How does a pair of helices hold on to a surface where greasy side chains, positive charges and exposed backbone lie side by side? That is the problem posed by our target, a DUF736 domain-containing protein from Novosphingobium, at a site made of beta strands and a short loop.

Here is the target: MNIGIIRMGERGALVGSIATIAVAMNFLLRPVQSSNPKAPRYEICTRNPAGVLVQVGALWEQTSKSTGECFLQGRIDDPSMARPLAVNAFRQDDGSYNIAWLRPQRRAAEPFGVPANDNRDFSVAA

And here is the starting minibinder, 76 residues long: SEFDKMDKEIENYYLILLDIMDLFFAEDEKVMKSKDPKEKEELEKERARIMEMMMDFKEFIFKVMAEVERLKAAAQ

Co-folded model of the target and the binder:
């Protein structure tokens, strides 16, 4: 399910927007400068209603095992949310990313962030 | 405390950047809703101008952050 977009400028700025029934926000992707290979690529930052900058998530670069393409994966989480919002962001032809959400599988053995069933028709052709 | 003031100033700059980002997405919505090709072209130019403003301001923030890091390192 497409729930948002990440736009990229010529000089690598990444800004995004997410809209669900409960969450609507614009956000900034702040690059993480770390030598740790396990660190996230970006921090997800936004403004709360009091006008304060808050970090609400992070994104990691991943490589799809089925296609070899790079994508972004992570979550949005905050104490006000009942549960974390797991997201994937897939590169489009124009250099933007579509932000996708998939309902978590009930099978506990399935790894987080791996497509649950890659033989599905790509019915979310957004 | 002087470094605390510098860190607060950088936070304020990020809040301004978020304001410019909100302008960008407001313009992006106008582009996506426009059905007149001439209007859409002008809206796309404005969207691009706002993106350039974000990029320029982001570069300014990074220069300020780099200087603050230099000052913190020199104080050790």
């Amino acid at each position: 399910m497409n729930i948002g977009i990440i736009r990229m400028g010529e000089r690598g700025a990444l800004v995004g927007s997410i809209a669900t029934i409960a969450v609507a926000m614009n956000f900034l992707l702040r690059p993480v400068q770390s030598s740790n290979p396990k660190a996230p690529r970006y921090e997800i930052c936004t403004r709360n209603p009091a006008g304060v900058l808050v970090q609400v998530g992070a994104l990691w670069e991943q490589t799809s095992k089925s296609t070899g393409e790079c994508f972004l994966q992570g979550r949005i989480d905050d104490p006000s949310m009942a549960r974390p919002l797991a997201v994937n962001a897939f590169r489009q032809d124009d250099g933007s990313y579509n932000i996708a959400w998939l309902r978590p599988q009930r099978r506990a053995a399935e790894p987080f962030g791996v497509p649950a069933n890659d033989n599905r028709d790509f019915s979310v052709a957004a | 405390s002087e470094f605390d003031k510098m860190d607060k100033e950088i936070e304020n700059y990020y809040l301004i950047l978020l304001d410019i980002m909100d302008l960008f997405f407001a313009e992006d919505e106008k582009v996506m809703k426009s059905k007149d090709p001439k209007e859409k072209e002008e809206l796309e130019k404005e969207r691009a101008r706002i993106m350039e403003m974000m990029m320029d301001f982001k570069e300014f923030i990074f220069k300020v952050m780099a200087e603050v890091e230099r000052l913190k390192a020199a104080a050790q």

Every structure and every effect I describe comes from computation, and none from experiment.

The binder's first helix lies across the strands, meeting the target's Val15, Leu28 and Leu53 along with its Arg7 and Arg47. The second helix reaches the loop that carries the target's Arg11. Each mutant is made from the running best and compared with it.

We begin in the first helix with M21E, which is predicted to be severely detrimental to binding. The methionine rests against the target's Val15, Asn26 and Phe27. With glutamate, the binder cannot be placed reliably, so we have no new contacts to read. The likely trouble is the cost of burying a charge against a largely nonpolar patch.

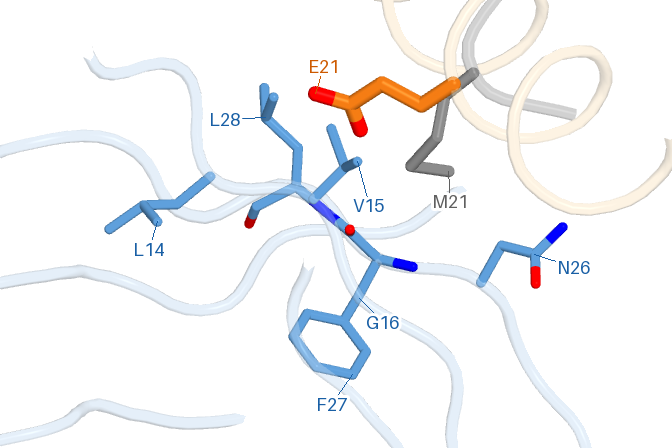
M21E is laid onto the earlier design's pose, with the old side chain gray, the new one orange, and target residues including Val15, Asn26 and Phe27 blue. Throughout, dashed lines are the polar contacts of just the one model drawn; the discussion ignores those that don't recur across predictions.

With D22T, one residue along, the expected affinity is compromised. The aspartate hydrogen-bonds to the target's Asn26 and forms a salt bridge with its Arg47. This mutant also yields no trustworthy pose, but threonine is uncharged and cannot make that salt bridge, which may account for the loss.

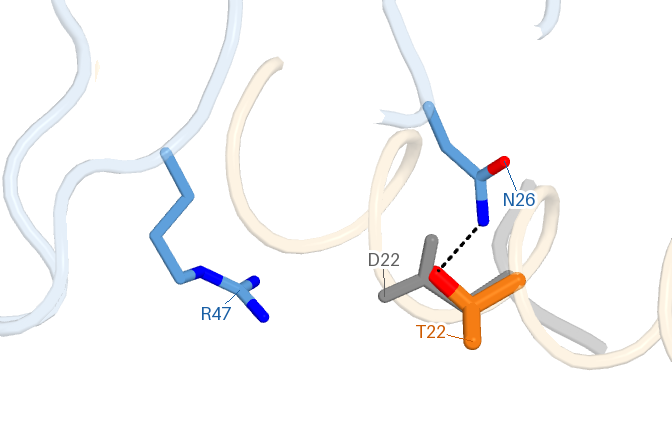
D22T is shown beside the target's Asn26 and Arg47.

Under M21I, the modelled interaction with the target is strongly favoured. Isoleucine keeps the contact with the target's Val15 and trades Asn26 and Phe27 for Leu28. It is nonpolar like methionine, but branched and less flexible, so it plausibly fits this patch while giving up less freedom. That reading also suits the glutamate result. M21I becomes the running best.

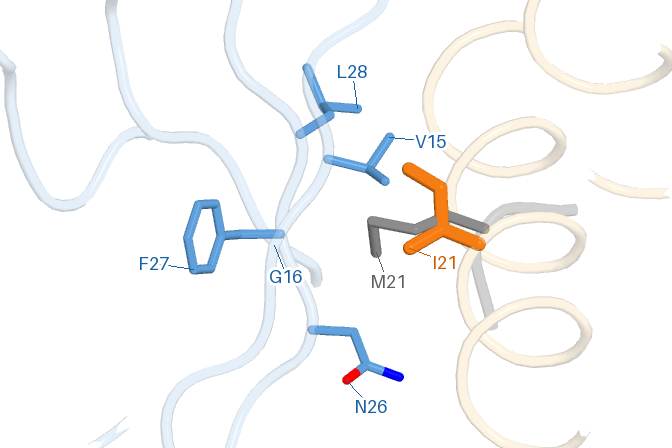
M21I appears among the target's Val15, Asn26, Phe27 and Leu28.

According to the prediction, D22G makes the binder worse at holding the target. Glycine only grazes the target's Asn26, the hydrogen bond and salt bridge are gone, and the binder's Phe25 loses touch with Asn26 too. Glycine may also loosen the helix, but the missing carboxylate is the simplest explanation it shares with threonine.

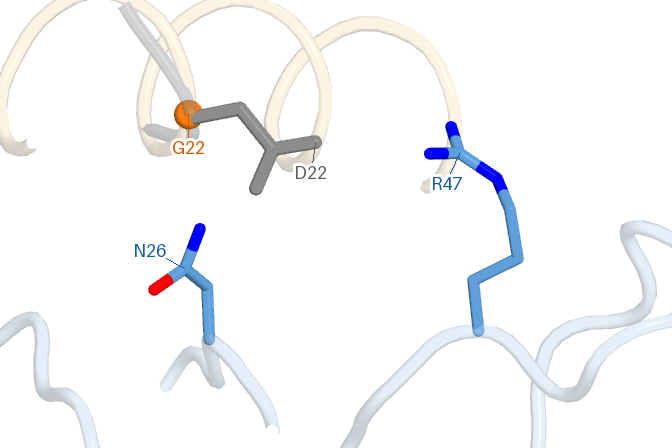
D22G is drawn with the target's Asn26 and Arg47.

In the second helix, the computed outcome for E52H, set against the running best, is a wash. The glutamate pairs with the target's Arg11 but also sits near the negative charge of its Glu10. Histidine hardly reaches Arg11. Perhaps losing an attraction and a repulsion together leaves the balance where it was. We keep the glutamate.

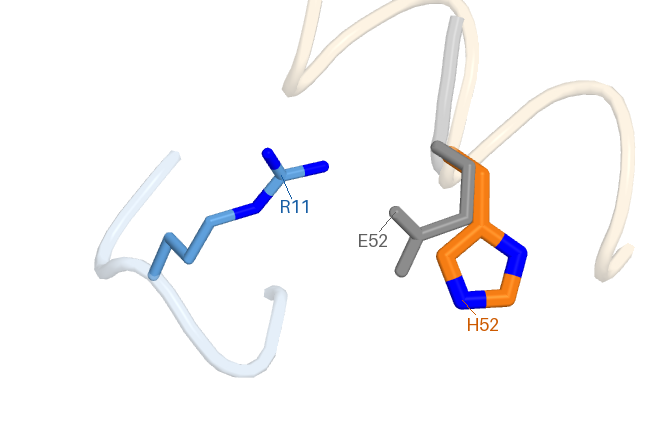
E52H is shown next to the target's Arg11.

For binding to the target, M55E is predicted to be beneficial. The methionine, also in the second helix, leans on the target's Gly9, Glu10, Arg11 and Ala13. Glutamate retains most of that packing, adds hydrogen bonds to the backbone of Glu10, Arg11 and Ala13, and forms a salt bridge with Arg11. The binder's Met51 also picks up the target's Arg7. Backbone NH groups in a turn can cradle a carboxylate, and that seems to be happening here. We carry M21I+M55E forward.

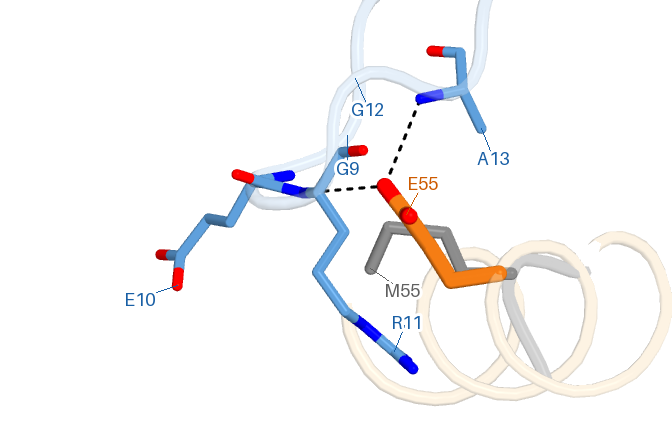
M55E appears with the target's stretch from Gly9 to Ala13.

Back in the first helix, L15Q weakens the expected affinity. Leucine lies against the target's Arg47 and Leu53. Glutamine preserves the Arg47 contacts and adds a hydrogen bond to the backbone of the target's Gly51, but gives up Leu53, while the binder's Lys58 leaves the target's Ala13. Apparently the new hydrogen bond does not repay the lost nonpolar packing.

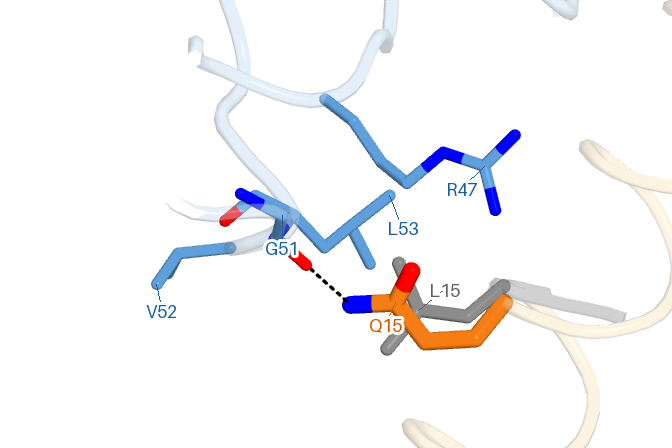
L15Q is drawn with the target's Arg47, Gly51, Val52 and Leu53.

With D28L, interaction with the target is computed to be disfavoured. This aspartate, far along the first helix, makes a salt bridge with the target's Arg7. Leucine finds no lasting partner, and the binder's Met51 loses its own contact with that arginine. The position seems to call for a charge partner, with little for a greasy group to cover.

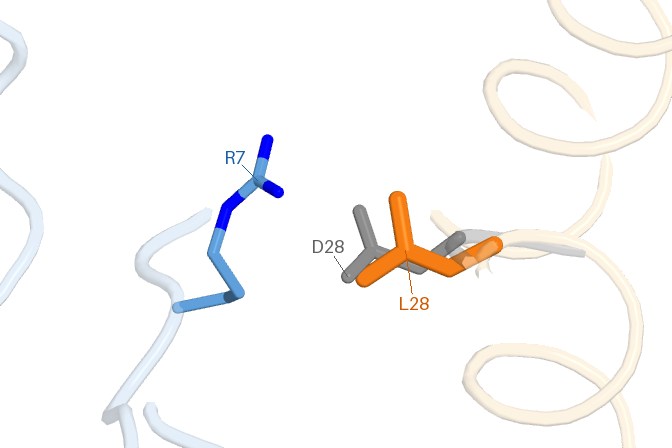
D28L is shown beside the target's Arg7.

The prediction for F24D is a binder far worse at holding the target. In the first helix, the phenyl ring covers the target's Arg7 and Val15. Aspartate replaces that packing with a salt bridge to Arg7. Elsewhere, the binder's Phe25 gains the target's Ile5, but binder Glu11 loses target Leu53, and binder Glu55 loses its hydrogen bond to target Ala13. I infer that the ring's broad surface is worth much more here than another ion pair.

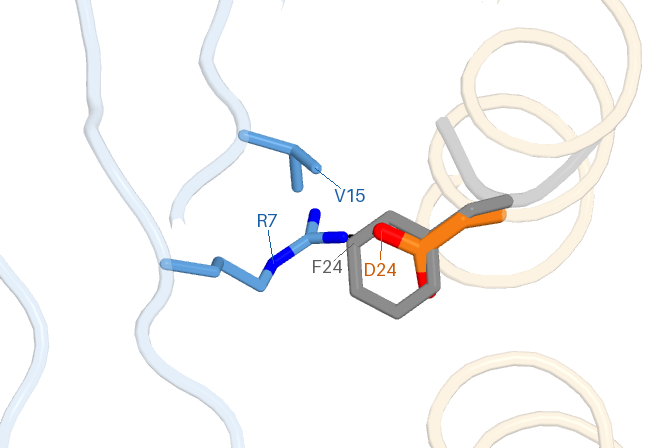
F24D appears with the target's Arg7 and Val15.

For M54I, the modelled comparison with the running best is a draw. Methionine and isoleucine both reach from the second helix to the target's Val15, and either appears adequate. Notice that this is the same swap that helps so much at binder position 21: its value depends on the surroundings. The methionine stays.

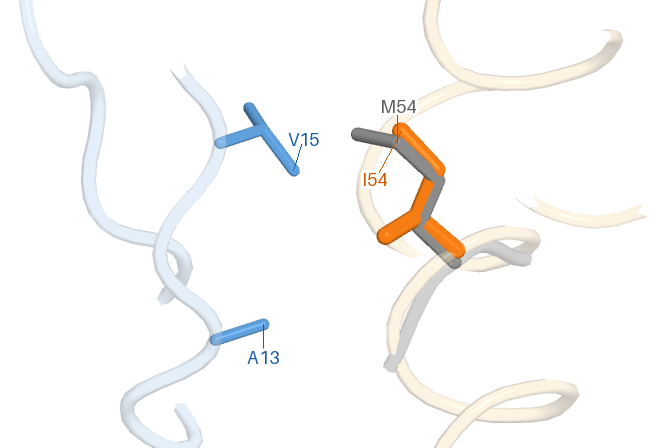
M54I is drawn near the target's Ala13 and Val15.

Y14W, in the first helix, is predicted to be neutral for binding. Tryptophan sits on the same target residues as tyrosine, namely Leu28, Arg30 and Leu53, while the binder's Lys58 slips off the target's Ala13. The larger ring seems to find nothing more to hold, and tyrosine remains.

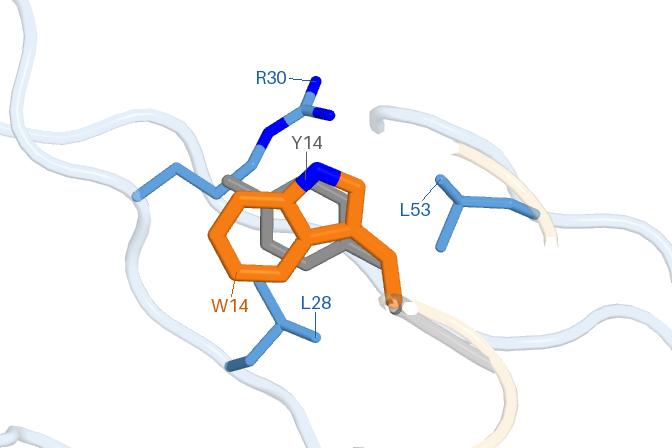
Y14W is shown with the target's Leu28, Arg30 and Leu53.

The computed affinity for E52Q is essentially unaltered. Glutamine keeps a backbone hydrogen bond with the target's Arg11, turns the salt bridge into a further hydrogen bond, and removes the negative charge near the target's Glu10. The binder's Lys58 again loses the target's Ala13. As with histidine, the charge here appears to bring little net benefit.

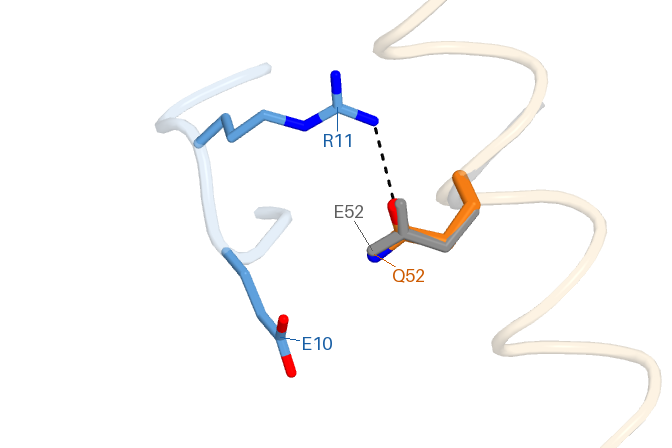
E52Q appears beside the target's Glu10 and Arg11.

Under D19Q, the interaction is expected to be largely unaffected. This first-helix aspartate has a salt bridge to the target's Arg47, which glutamine merely brushes, and the backbone hydrogen bond from the binder's Leu15 to that arginine also goes. The contacts do not explain why this costs so little, although the binder's Asp22 is still there to pair with the charge.

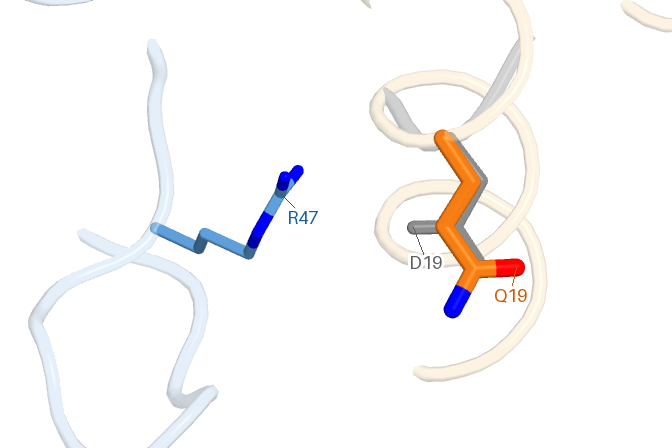
D19Q is drawn next to the target's Arg47.

By the prediction, E55D leaves the binder no better or worse at holding the target. The shorter acid loses the salt bridge to the target's Arg11, as does the binder's Glu52, but it hydrogen-bonds to the target backbone at Glu10, Arg11, Gly12 and Ala13. The binder's Met51 and Lys58 gain some packing nearby. This suggests that the acid's grip on the backbone matters more than its ion pair. Glutamate stays in the running best.

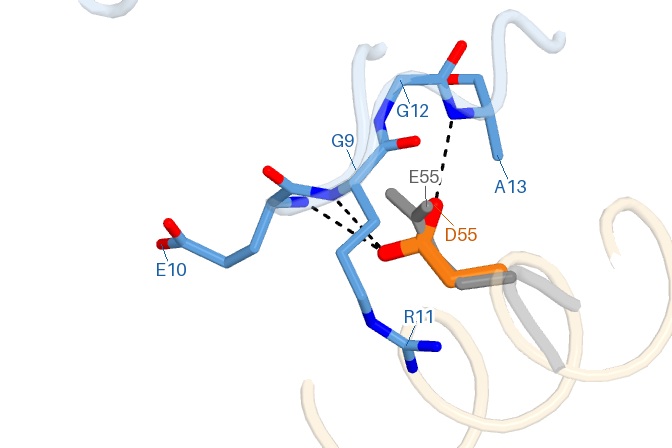
E55D is shown with the target's Gly9, Glu10, Arg11, Gly12 and Ala13.

Against the running best, the computed outcome for K58L is a gain. Lysine, in the second helix, rests on the target's Ala13, whereas leucine scarcely meets it. Elsewhere, binder Leu15 gains target Val52, binder Leu18 loses target Leu28, and binder Glu52 sheds both its salt bridge and its repulsion. These contacts offer no clear explanation, though leucine may simply suit the binder's own helical packing. The running best is now M21I+M55E+K58L.

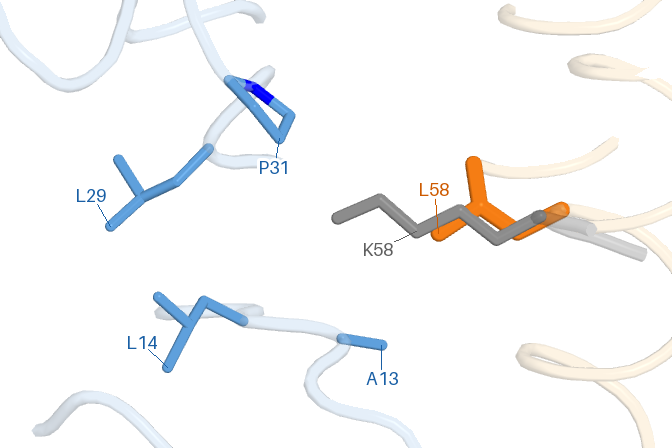
K58L appears with the target's Ala13, Leu14, Leu29 and Pro31.

For binding, E55Y is predicted to be highly detrimental. In the running best, the glutamate hydrogen-bonds to the target backbone from Glu10 through Ala13 and pairs with Arg11. Tyrosine retains only the packing against the target's Gly9, and the binder's Glu52 loses its backbone hydrogen bond to the loop. A bulky, neutral ring presumably cannot stand in for the carboxylate.

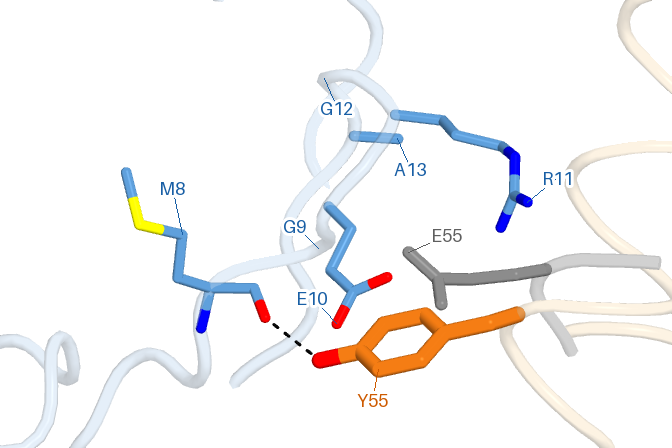
E55Y is drawn with the target's stretch from Met8 to Ala13.

With Y14I, the modelled affinity is about unchanged. Isoleucine keeps the target's Leu53 but lets go of its Leu28 and Arg30. Meanwhile, binder Phe62 gains target Pro31, and binder Leu15 loses target Val52. Taken with tryptophan, this suggests that a ring is optional here, at least while Leu53 stays covered. We retain tyrosine.

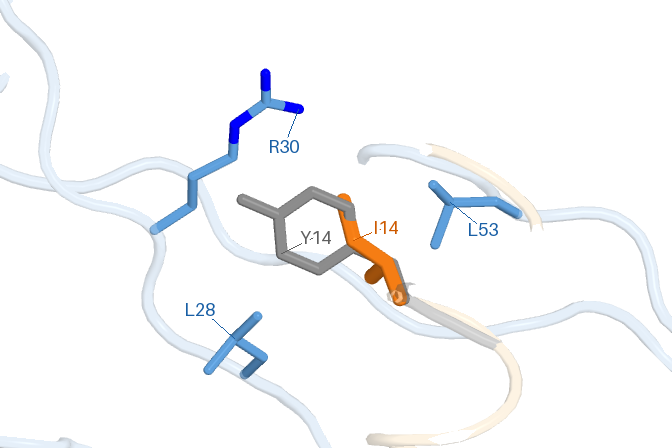
Y14I is shown near the target's Leu28, Arg30 and Leu53.

Under E55K, interaction with the target is expected to be heavily disfavoured. Lysine just skims the target's Gly9, with none of glutamate's hydrogen bonds or its salt bridge, and packing shifts along both helices. A positive amine cannot accept hydrogen bonds from backbone NH groups and is probably repelled by the target's Arg11, which fits the preference for either acid at this position.

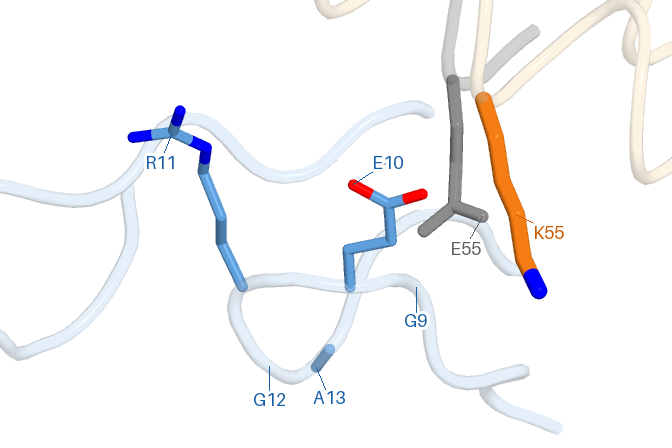
E55K appears beside the target's residues Gly9 to Ala13.

The best design overall is therefore M21I+M55E+K58L. It is predicted to bind far better than the start, and its interface is modelled with confidence.

Its sequence is: SEFDKMDKEIENYYLILLDIIDLFFAEDEKVMKSKDPKEKEELEKERARIMEMMEDFLEFIFKVMAEVERLKAAAQ

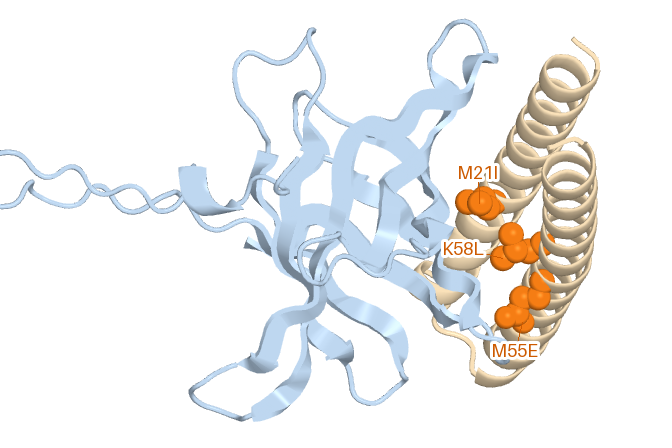
The whole final complex has the target in pale blue and the binder in pale orange, with side chains that differ from the start as orange spheres.

So what does this target want from a binder? Over the strands, the predictions favour nonpolar packing from the first helix: isoleucine at binder position 21 against the target's Val15 and Leu28, phenylalanine at 24 over the target's Arg7 and Val15, and leucine at 15 on the target's Leu53. Around that patch they favour well-placed acids, with the binder's Asp22 meeting the target's Asn26 and Arg47, and the binder's Asp28 meeting the target's Arg7. In the second helix they favour glutamate or aspartate at 55, apparently to grip the loop's backbone, and leucine over lysine at 58, for less certain reasons.

Binder positions 14, 19, 52 and 54 tolerate the changes tried. The predictions warn against an acid at 21 or 24, a polar group in place of the leucine at 15, removal of the acid at 22 or 28, and a bulky ring or positive charge at 55. For all the target's arginines, a negative charge is favoured only at particular spots, and the nonpolar surface between them is best kept covered.